# An antibody Fv against a retrotransposon Pol polyprotein

The starting design was an antibody Fv modelled against the retrovirus-related Pol polyprotein from transposon TNT 1-94, from Endopterygota, possibly a single domain of it. All structures and outcomes here were computed, and none was measured in an experiment.

Target sequence: MSSNYVVSMPKLKGRENYQEWAFAAENFLVLEGTSDYIKVTNPDEAAADAKTKAKLILTIDSSLYVHIKYVENTKELWEKLKHLFDDSGFTEGSTC

Starting design: VH: QVQLKESGPGLVAPSQSLSITCTVSGFSLARYNLNWVRQPPGKGLEWLGMILLDGDTEYNSALKSRLSISKDNSKSQVFLKMNSLHTDDTARYYCARLPNGPFYYWGQGTTLTVSS VL: DIQMTQSPASLSASVGETVTITCRASGNDIYLVAWYQQKQGKSPQLLVYYIKKLADGVPSRFSGSGSGTQYSLKINSLQPEDFGSYYCQHTLQPPFTFGGGTKLEIK

Folding the sequences together gives this model.
Amino acid sequence: MSSNYVVSMPKLKGRENYQEWAFAAENFLVLEGTSDYIKVTNPDEAAADAKTKAKLILTIDSSLYVHIKYVENTKELWEKLKHLFDDSGFTEGSTC
Amino acid sequence: QVQLKESGPGLVAPSQSLSITCTVSGFSLARYNLNWVRQPPGKGLEWLGMILLDGDTEYNSALKSRLSISKDNSKSQVFLKMNSLHTDDTARYYCARLPNGPFYYWGQGTTLTVSS
Amino acid sequence: DIQMTQSPASLSASVGETVTITCRASGNDIYLVAWYQQKQGKSPQLLVYYIKKLADGVPSRFSGSGSGTQYSLKINSLQPEDFGSYYCQHTLQPPFTFGGGTKLEIK
Repeated sequence: MSSNYVVSMPKLKGRENYQEWAFAAENFLVLEGTSDYIKVTNPDEAAADAKTKAKLILTIDSSLYVHIKYVENTKELWEKLKHLFDDSGFTEGSTC
Repeated sequence: QVQLKESGPGLVAPSQSLSITCTVSGFSLARYNLNWVRQPPGKGLEWLGMILLDGDTEYNSALKSRLSISKDNSKSQVFLKMNSLHTDDTARYYCARLPNGPFYYWGQGTTLTVSS
Repeated sequence: DIQMTQSPASLSASVGETVTITCRASGNDIYLVAWYQQKQGKSPQLLVYYIKKLADGVPSRFSGSGSGTQYSLKINSLQPEDFGSYYCQHTLQPPFTFGGGTKLEIK
């Protein structure tokens, strides 16, 4: 079930589809019961966190792997992708 | 209770090799990357390299020919080896979990002096 | 390898002043940056990660900003405990290069 959903999700390609991907990915985590891993890191659940991170990586285009292969947990993956590709919140501290 | 502790020889002659051990506790090296950073006396920080959770390594390109990083997950140890030492390699050497999000941890560092 | 050109190398300021330290990254336009404070004889302490997020326990008088190749650490209303050395670091991907550092001294 969850692997079929992962295959049907849009792949993250960059800024051009970050909002669409993030909405789908967040709902995927709700269905998995793992949405807390993008909000908080719990060292006692490191194995489940690592599994959640791996599932999210499967929804990311391989061209982006150079940016994310060094993250260690799901919350860091989520926050890094947001900082790299989320332009909906207008870059904080930036003048445009 | 994440802790990192470096141990090394303290004093080494030029042209010899360095071996420094980072012993970690409170986390698994199978799940976290580990970095080496040095700081010469009175100078800035220099990133040396890292070993990833899966055992892959990345190195500072200027030092790559002289560096080797390895680990033993079962002993909770990471090893930095550096060949062909110069007096310019005199520095405090740190092992660290560098920031990946809000989490970071540095050892106290160990001083290496390269002198005849 | 990415170079991080940090400026100024040294800075004198009085308590209560506002200062800004900058880092310029060489090369591409997608970077993540961290900022550290280092007191003499101590390990570096994280101030800012992901360009602008404050680390836990860091006073709000510290702020990070930047985009592209230009990044800044701003310290409003300097306090006596703020004097020391500051470093930026590239944190997107290896090499995780540090800037050359800025020594902030009492005027």

Numbering is sequential along each chain. Binder residues are marked heavy or light, and unmarked residues belong to the target.

The Fv sat across a target loop and the neighboring helical surface. Heavy M50 and L52 and light Q93 and P94 surrounded loop residue Y70, while heavy E58 formed a salt bridge with K69. On the helical side, light Y50 lay against E79, K80 and H83, and light L32 against K80 and L84. Each mutant was built from and compared with the reference, the best design up to that point.

## The heavy loops around Y70 and E72

Heavy N33H + heavy L98M improved predicted binding and became the reference. Like the asparagine, heavy H33 hydrogen-bonded to the Y70 backbone and contacted E72, but it also packed against Y70. Heavy position 98 made no lasting contact in either form. Elsewhere, light K53 gained a salt bridge with E79, and heavy N100 lost its hydrogen bond to E76. The added packing may have helped, although neither mutation was tested alone.

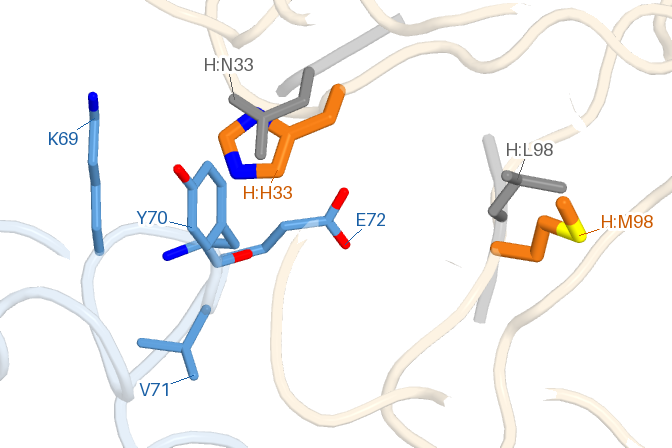
Heavy N33H + heavy L98M beside target K69, Y70, V71 and E72, with old side chains in gray, new ones in orange and target residues in blue. These views use one predicted model apiece and draw its polar contacts as dashes; the description keeps to bonds found in a majority of the models.

With heavy R31S + heavy L52Q, predicted binding was weaker. The arginine had rested on A46, whereas serine only grazed A46 and E72. Glutamine still packed on Y70, but a polar amide probably suited the ring less well than leucine had.

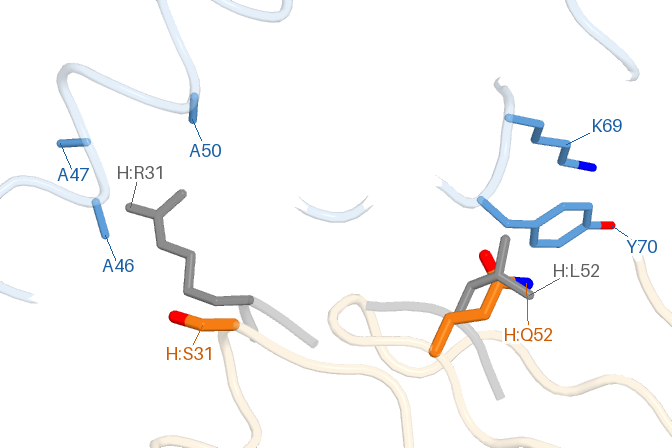
Heavy R31S + heavy L52Q near target A46, A47, A50, K69 and Y70.

Heavy N100D + light P94V gave much lower predicted affinity. The original residues had packed on E76 and Y70, respectively. The mutant could not be placed reliably, so its contacts were unknown. An aspartate beside acidic E76 may have been repelled.

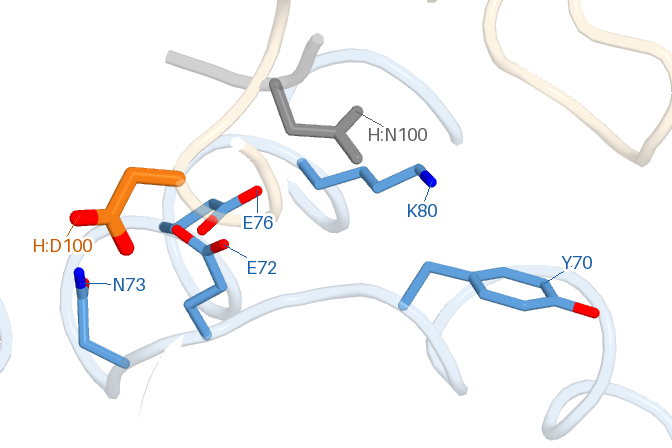
Heavy N100D laid onto the reference pose, near target Y70, E72, E76 and K80.

## The light chain and the helical surface

For light I30E + light Y50T, predicted binding was sharply reduced. Again, no trustworthy pose emerged. Light I30 had only brushed L84, while light Y50 had covered E79, K80 and H83, making the loss of the ring a plausible cause.

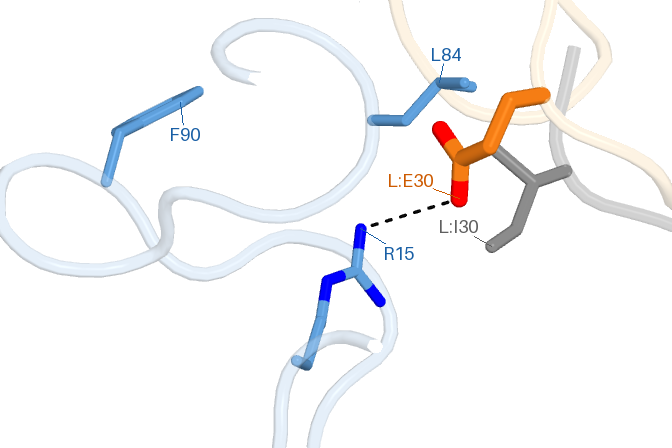
Light I30E with target R15, L84 and F90.

Light Y50Q + light Q93M weakened predicted binding. Glutamine replaced the tyrosine's broad packing with a hydrogen bond to E79. Light M93 stayed on Y70 but could not keep the hydrogen bond that light Q93 had made to H67. Light L32 also left K80, and gains elsewhere, including a salt bridge from heavy D56 to K69, apparently did not compensate.

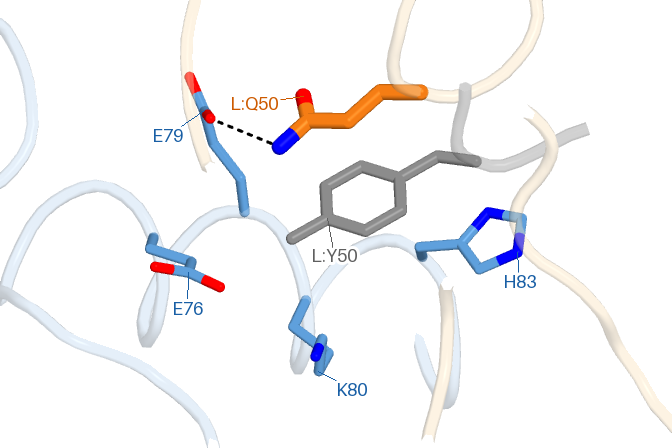
Light Y50Q with target E76, E79, K80 and H83.

Heavy Y32S + light K52T left predicted binding essentially unchanged, and the reference was kept. Serine gave up most of the tyrosine's contact with E72, while threonine reached E92, where the lysine had held no stable contact in the reference. The pose shifted and heavy R97 formed a salt bridge with E72, so gains may have offset losses.

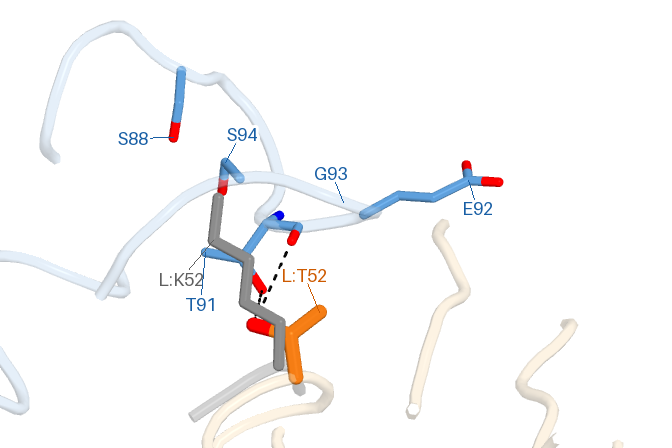
Light K52T near target S88, T91, E92, G93 and S94.

With light L32D + light T91K, predicted affinity was higher, and both mutations were carried forward. The leucine had packed on K80 and L84. Aspartate kept the K80 packing and added a salt bridge, a natural match for that lysine and a likely contributor. Light K91, like the threonine, scarcely reached K80. The Fv also moved, bringing heavy L53 onto E72, heavy N100 onto V71 and light Y31 onto H67. Light Y50 and K53 lost their E79 contacts, and heavy E58 stopped packing on Y70.

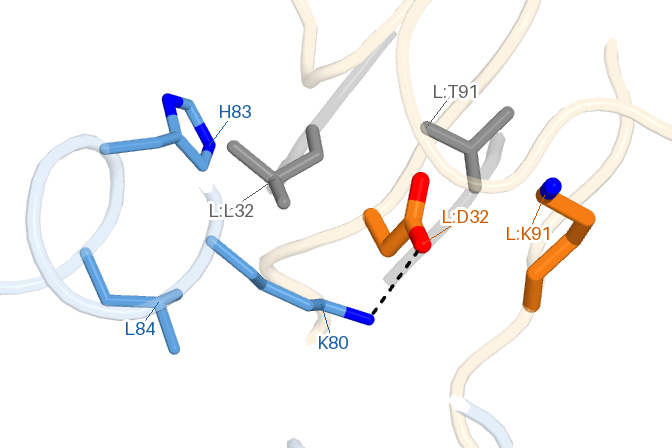
Light L32D + light T91K with target K80, H83 and L84.

Light Y50R + light L92I reduced predicted binding. Arginine formed a salt bridge with E79 in place of the ring's packing on K80 and H83. Light L92 had packed on V66, but isoleucine merely brushed K80. The pose shifted, removing the recently gained contacts with E72, V71 and H67.

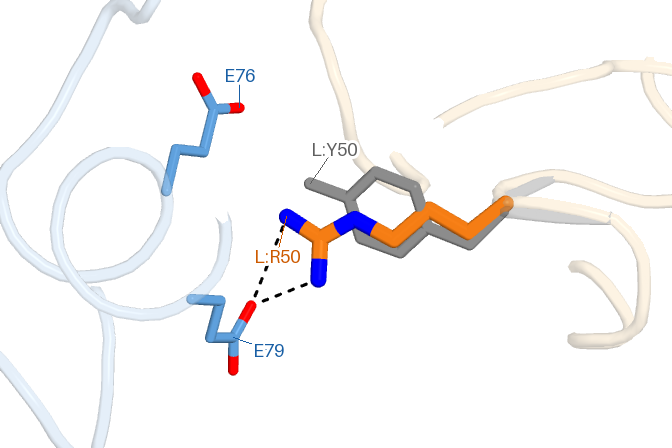
Light Y50R near target E76 and E79, with the reference laid onto the new pose.

## The CDR3 loops and their neighbors

Predicted binding was stronger with heavy N100S + light P94I, which became the reference. Serine kept the packing on E76 but gave up the asparagine's V71 contact and its hydrogen bond to the Y70 backbone. Isoleucine packed on Y70 as proline had, and heavy E58 returned to that ring. A better fit around Y70 was possible, but these contacts did not clearly explain the gain.

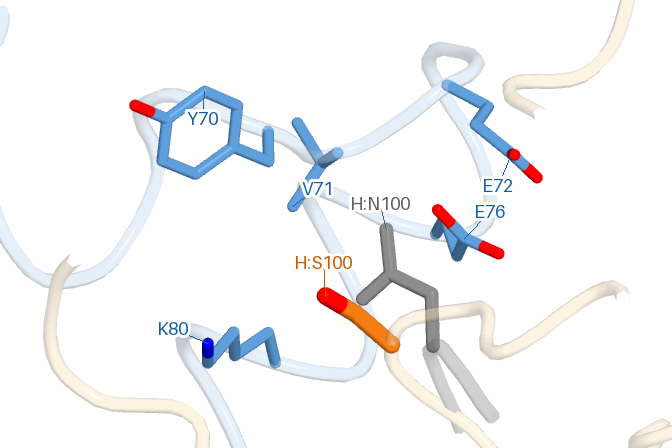
Heavy N100S with target Y70, V71, E72, E76 and K80.

After heavy L52M + light Y31F, predicted affinity was about the same, and neither mutation was kept. Methionine packed on Y70 as leucine had. Phenylalanine preserved the packing on H67 and L84 and the backbone hydrogen bond to H83, suggesting that the tyrosine hydroxyl was dispensable.

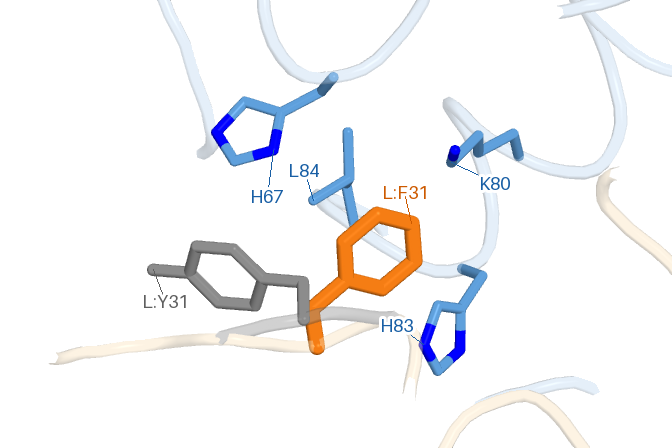
Light Y31F with target H67, K80, H83 and L84.

Light L92F + light F96L lowered predicted affinity. Light position 92 lost its faint contacts with V66 and H67, and the smaller light L96 no longer reached Y70. Heavy S100 also left E76, though light Y31 gained a hydrogen bond to H67. Thinner packing around Y70 probably contributed.

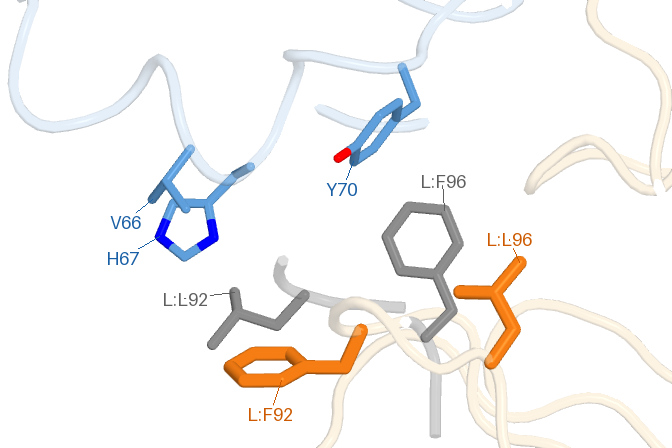
Light L92F + light F96L with target V66, H67 and Y70.

## CDR-L2 and the rim of the Y70 site

For light Y50R + light F96W, predicted binding was weaker. Tryptophan kept the phenylalanine's contact with Y70, while arginine again exchanged K80 and H83 packing for an E79 salt bridge. The Fv shifted, separating heavy R31 from P43, heavy L53 from E72 and light Y31 from H67. A similar result with two different partner mutations cast suspicion on the arginine.

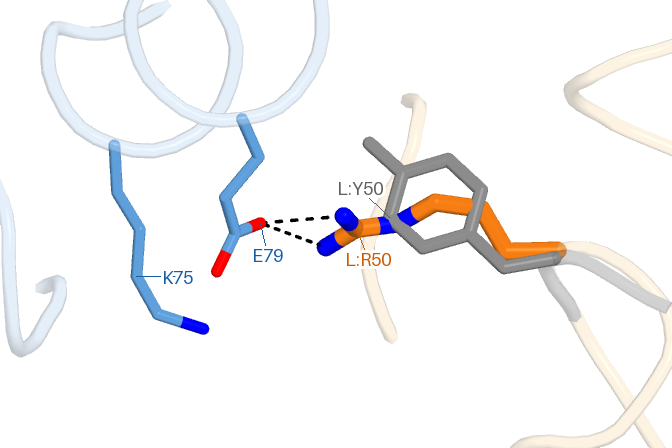
Light Y50R near target K75 and E79, with the reference laid onto the new pose.

Light Y50S + light I94W greatly reduced predicted binding. Serine made no lasting contact where the tyrosine had covered K80 and H83. Tryptophan retained the isoleucine's packing on Y70 and added a hydrogen bond, but the pose moved and the same P43, E72 and H67 contacts were lost. The missing ring, the added bulk or both could have been responsible.

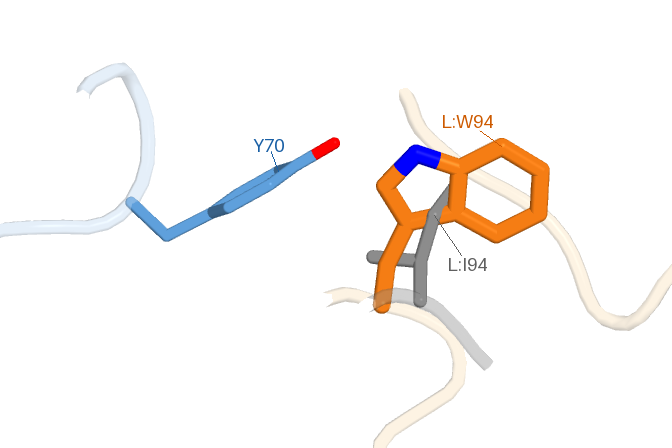
Light I94W beside target Y70, with the reference laid onto the new pose.

With light Y50K + light K53S, predicted affinity was far lower. Light K50 paired with E79 instead of packing on K80 and H83, and light S53 lost the lysine's slight contact with H83. Another shift broke the P43, E72 and H67 contacts. Pairing with E79 again seemed a poor substitute for the aromatic ring.

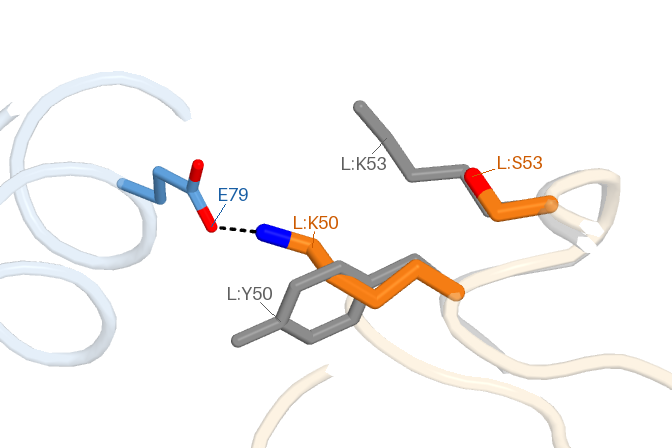
Light Y50K + light K53S near target E79, with the reference laid onto the new pose.

## Heavy-chain contacts with the target loop

Heavy H33F + heavy S100T made predicted binding much weaker. Phenylalanine kept the histidine's packing and the backbone hydrogen bond to E72, and it also reached V71. It had no side-chain donor for the Y70 backbone, however, and that bond disappeared. Threonine only skimmed E76, where serine had packed. The lost hydrogen bond was a plausible cause, though not an isolated one.

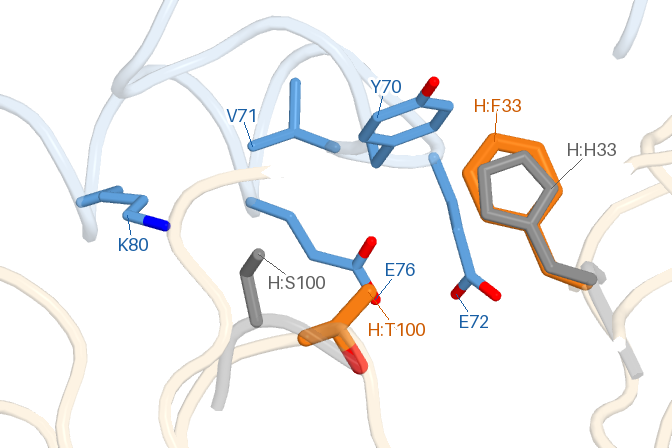
Heavy H33F + heavy S100T with target Y70, V71, E72, E76 and K80.

Predicted binding was also far weaker for heavy M50I + heavy L53F. Isoleucine lost the methionine's contact with Y70, and phenylalanine lost the leucine's contact with E72. The pose shifted, and heavy E58 stopped packing on Y70 while heavy R31 left P43. Both mutations were nonpolar, so reach and shape probably mattered more here than hydrophobicity alone.

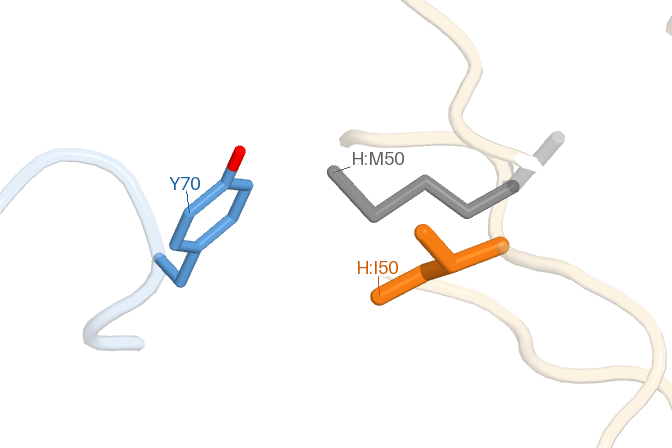
Heavy M50I beside target Y70.

## The resulting interface

The best design carried heavy N33H + L98M + N100S and light L32D + T91K + P94I. Its predicted binding was much stronger than that of the starting design, and its interface was modelled with moderate confidence.

Final design: VH: QVQLKESGPGLVAPSQSLSITCTVSGFSLARYHLNWVRQPPGKGLEWLGMILLDGDTEYNSALKSRLSISKDNSKSQVFLKMNSLHTDDTARYYCARMPSGPFYYWGQGTTLTVSS VL: DIQMTQSPASLSASVGETVTITCRASGNDIYDVAWYQQKQGKSPQLLVYYIKKLADGVPSRFSGSGSGTQYSLKINSLQPEDFGSYYCQHKLQIPFTFGGGTKLEIK

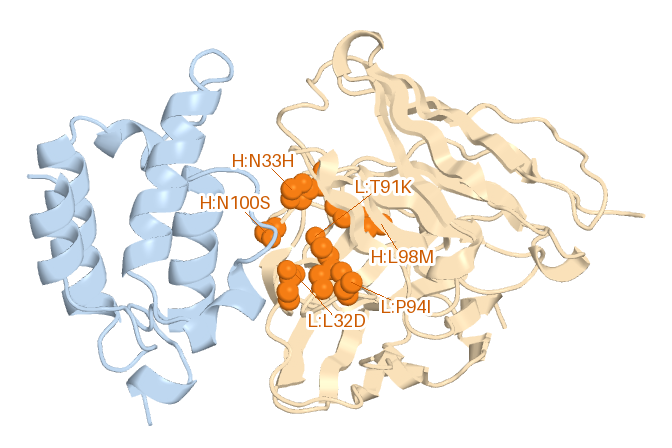
The whole final complex, with the target in pale blue, the binder in pale orange and side chains that differ from the start as orange spheres.

Because the mutations came in pairs, preferences at single positions remained inferences. The predictions favored enclosing Y70 with nonpolar side chains: heavy M50, leucine or methionine at heavy 52, light I94 and aromatic light F96. They also favored histidine at heavy 33, which both packed and hydrogen-bonded to the Y70 backbone. Heavy L53 on E72, heavy R31 on P43 and A46, and a small, neutral heavy S100 beside E76 supported this center.

On the helical surface, the predictions favored acidic light D32 against K80, tyrosine at light 50 over K80 and H83, and an aromatic ring at light 31 on H67 and L84. Every mutant that replaced light Y50 fared worse, even with a new salt bridge to E79, although no other aromatic residue was tried there. The predictions also argued against an acid beside E76, a side chain at heavy 33 that could not hydrogen-bond, and substitutions that pulled packing away from Y70.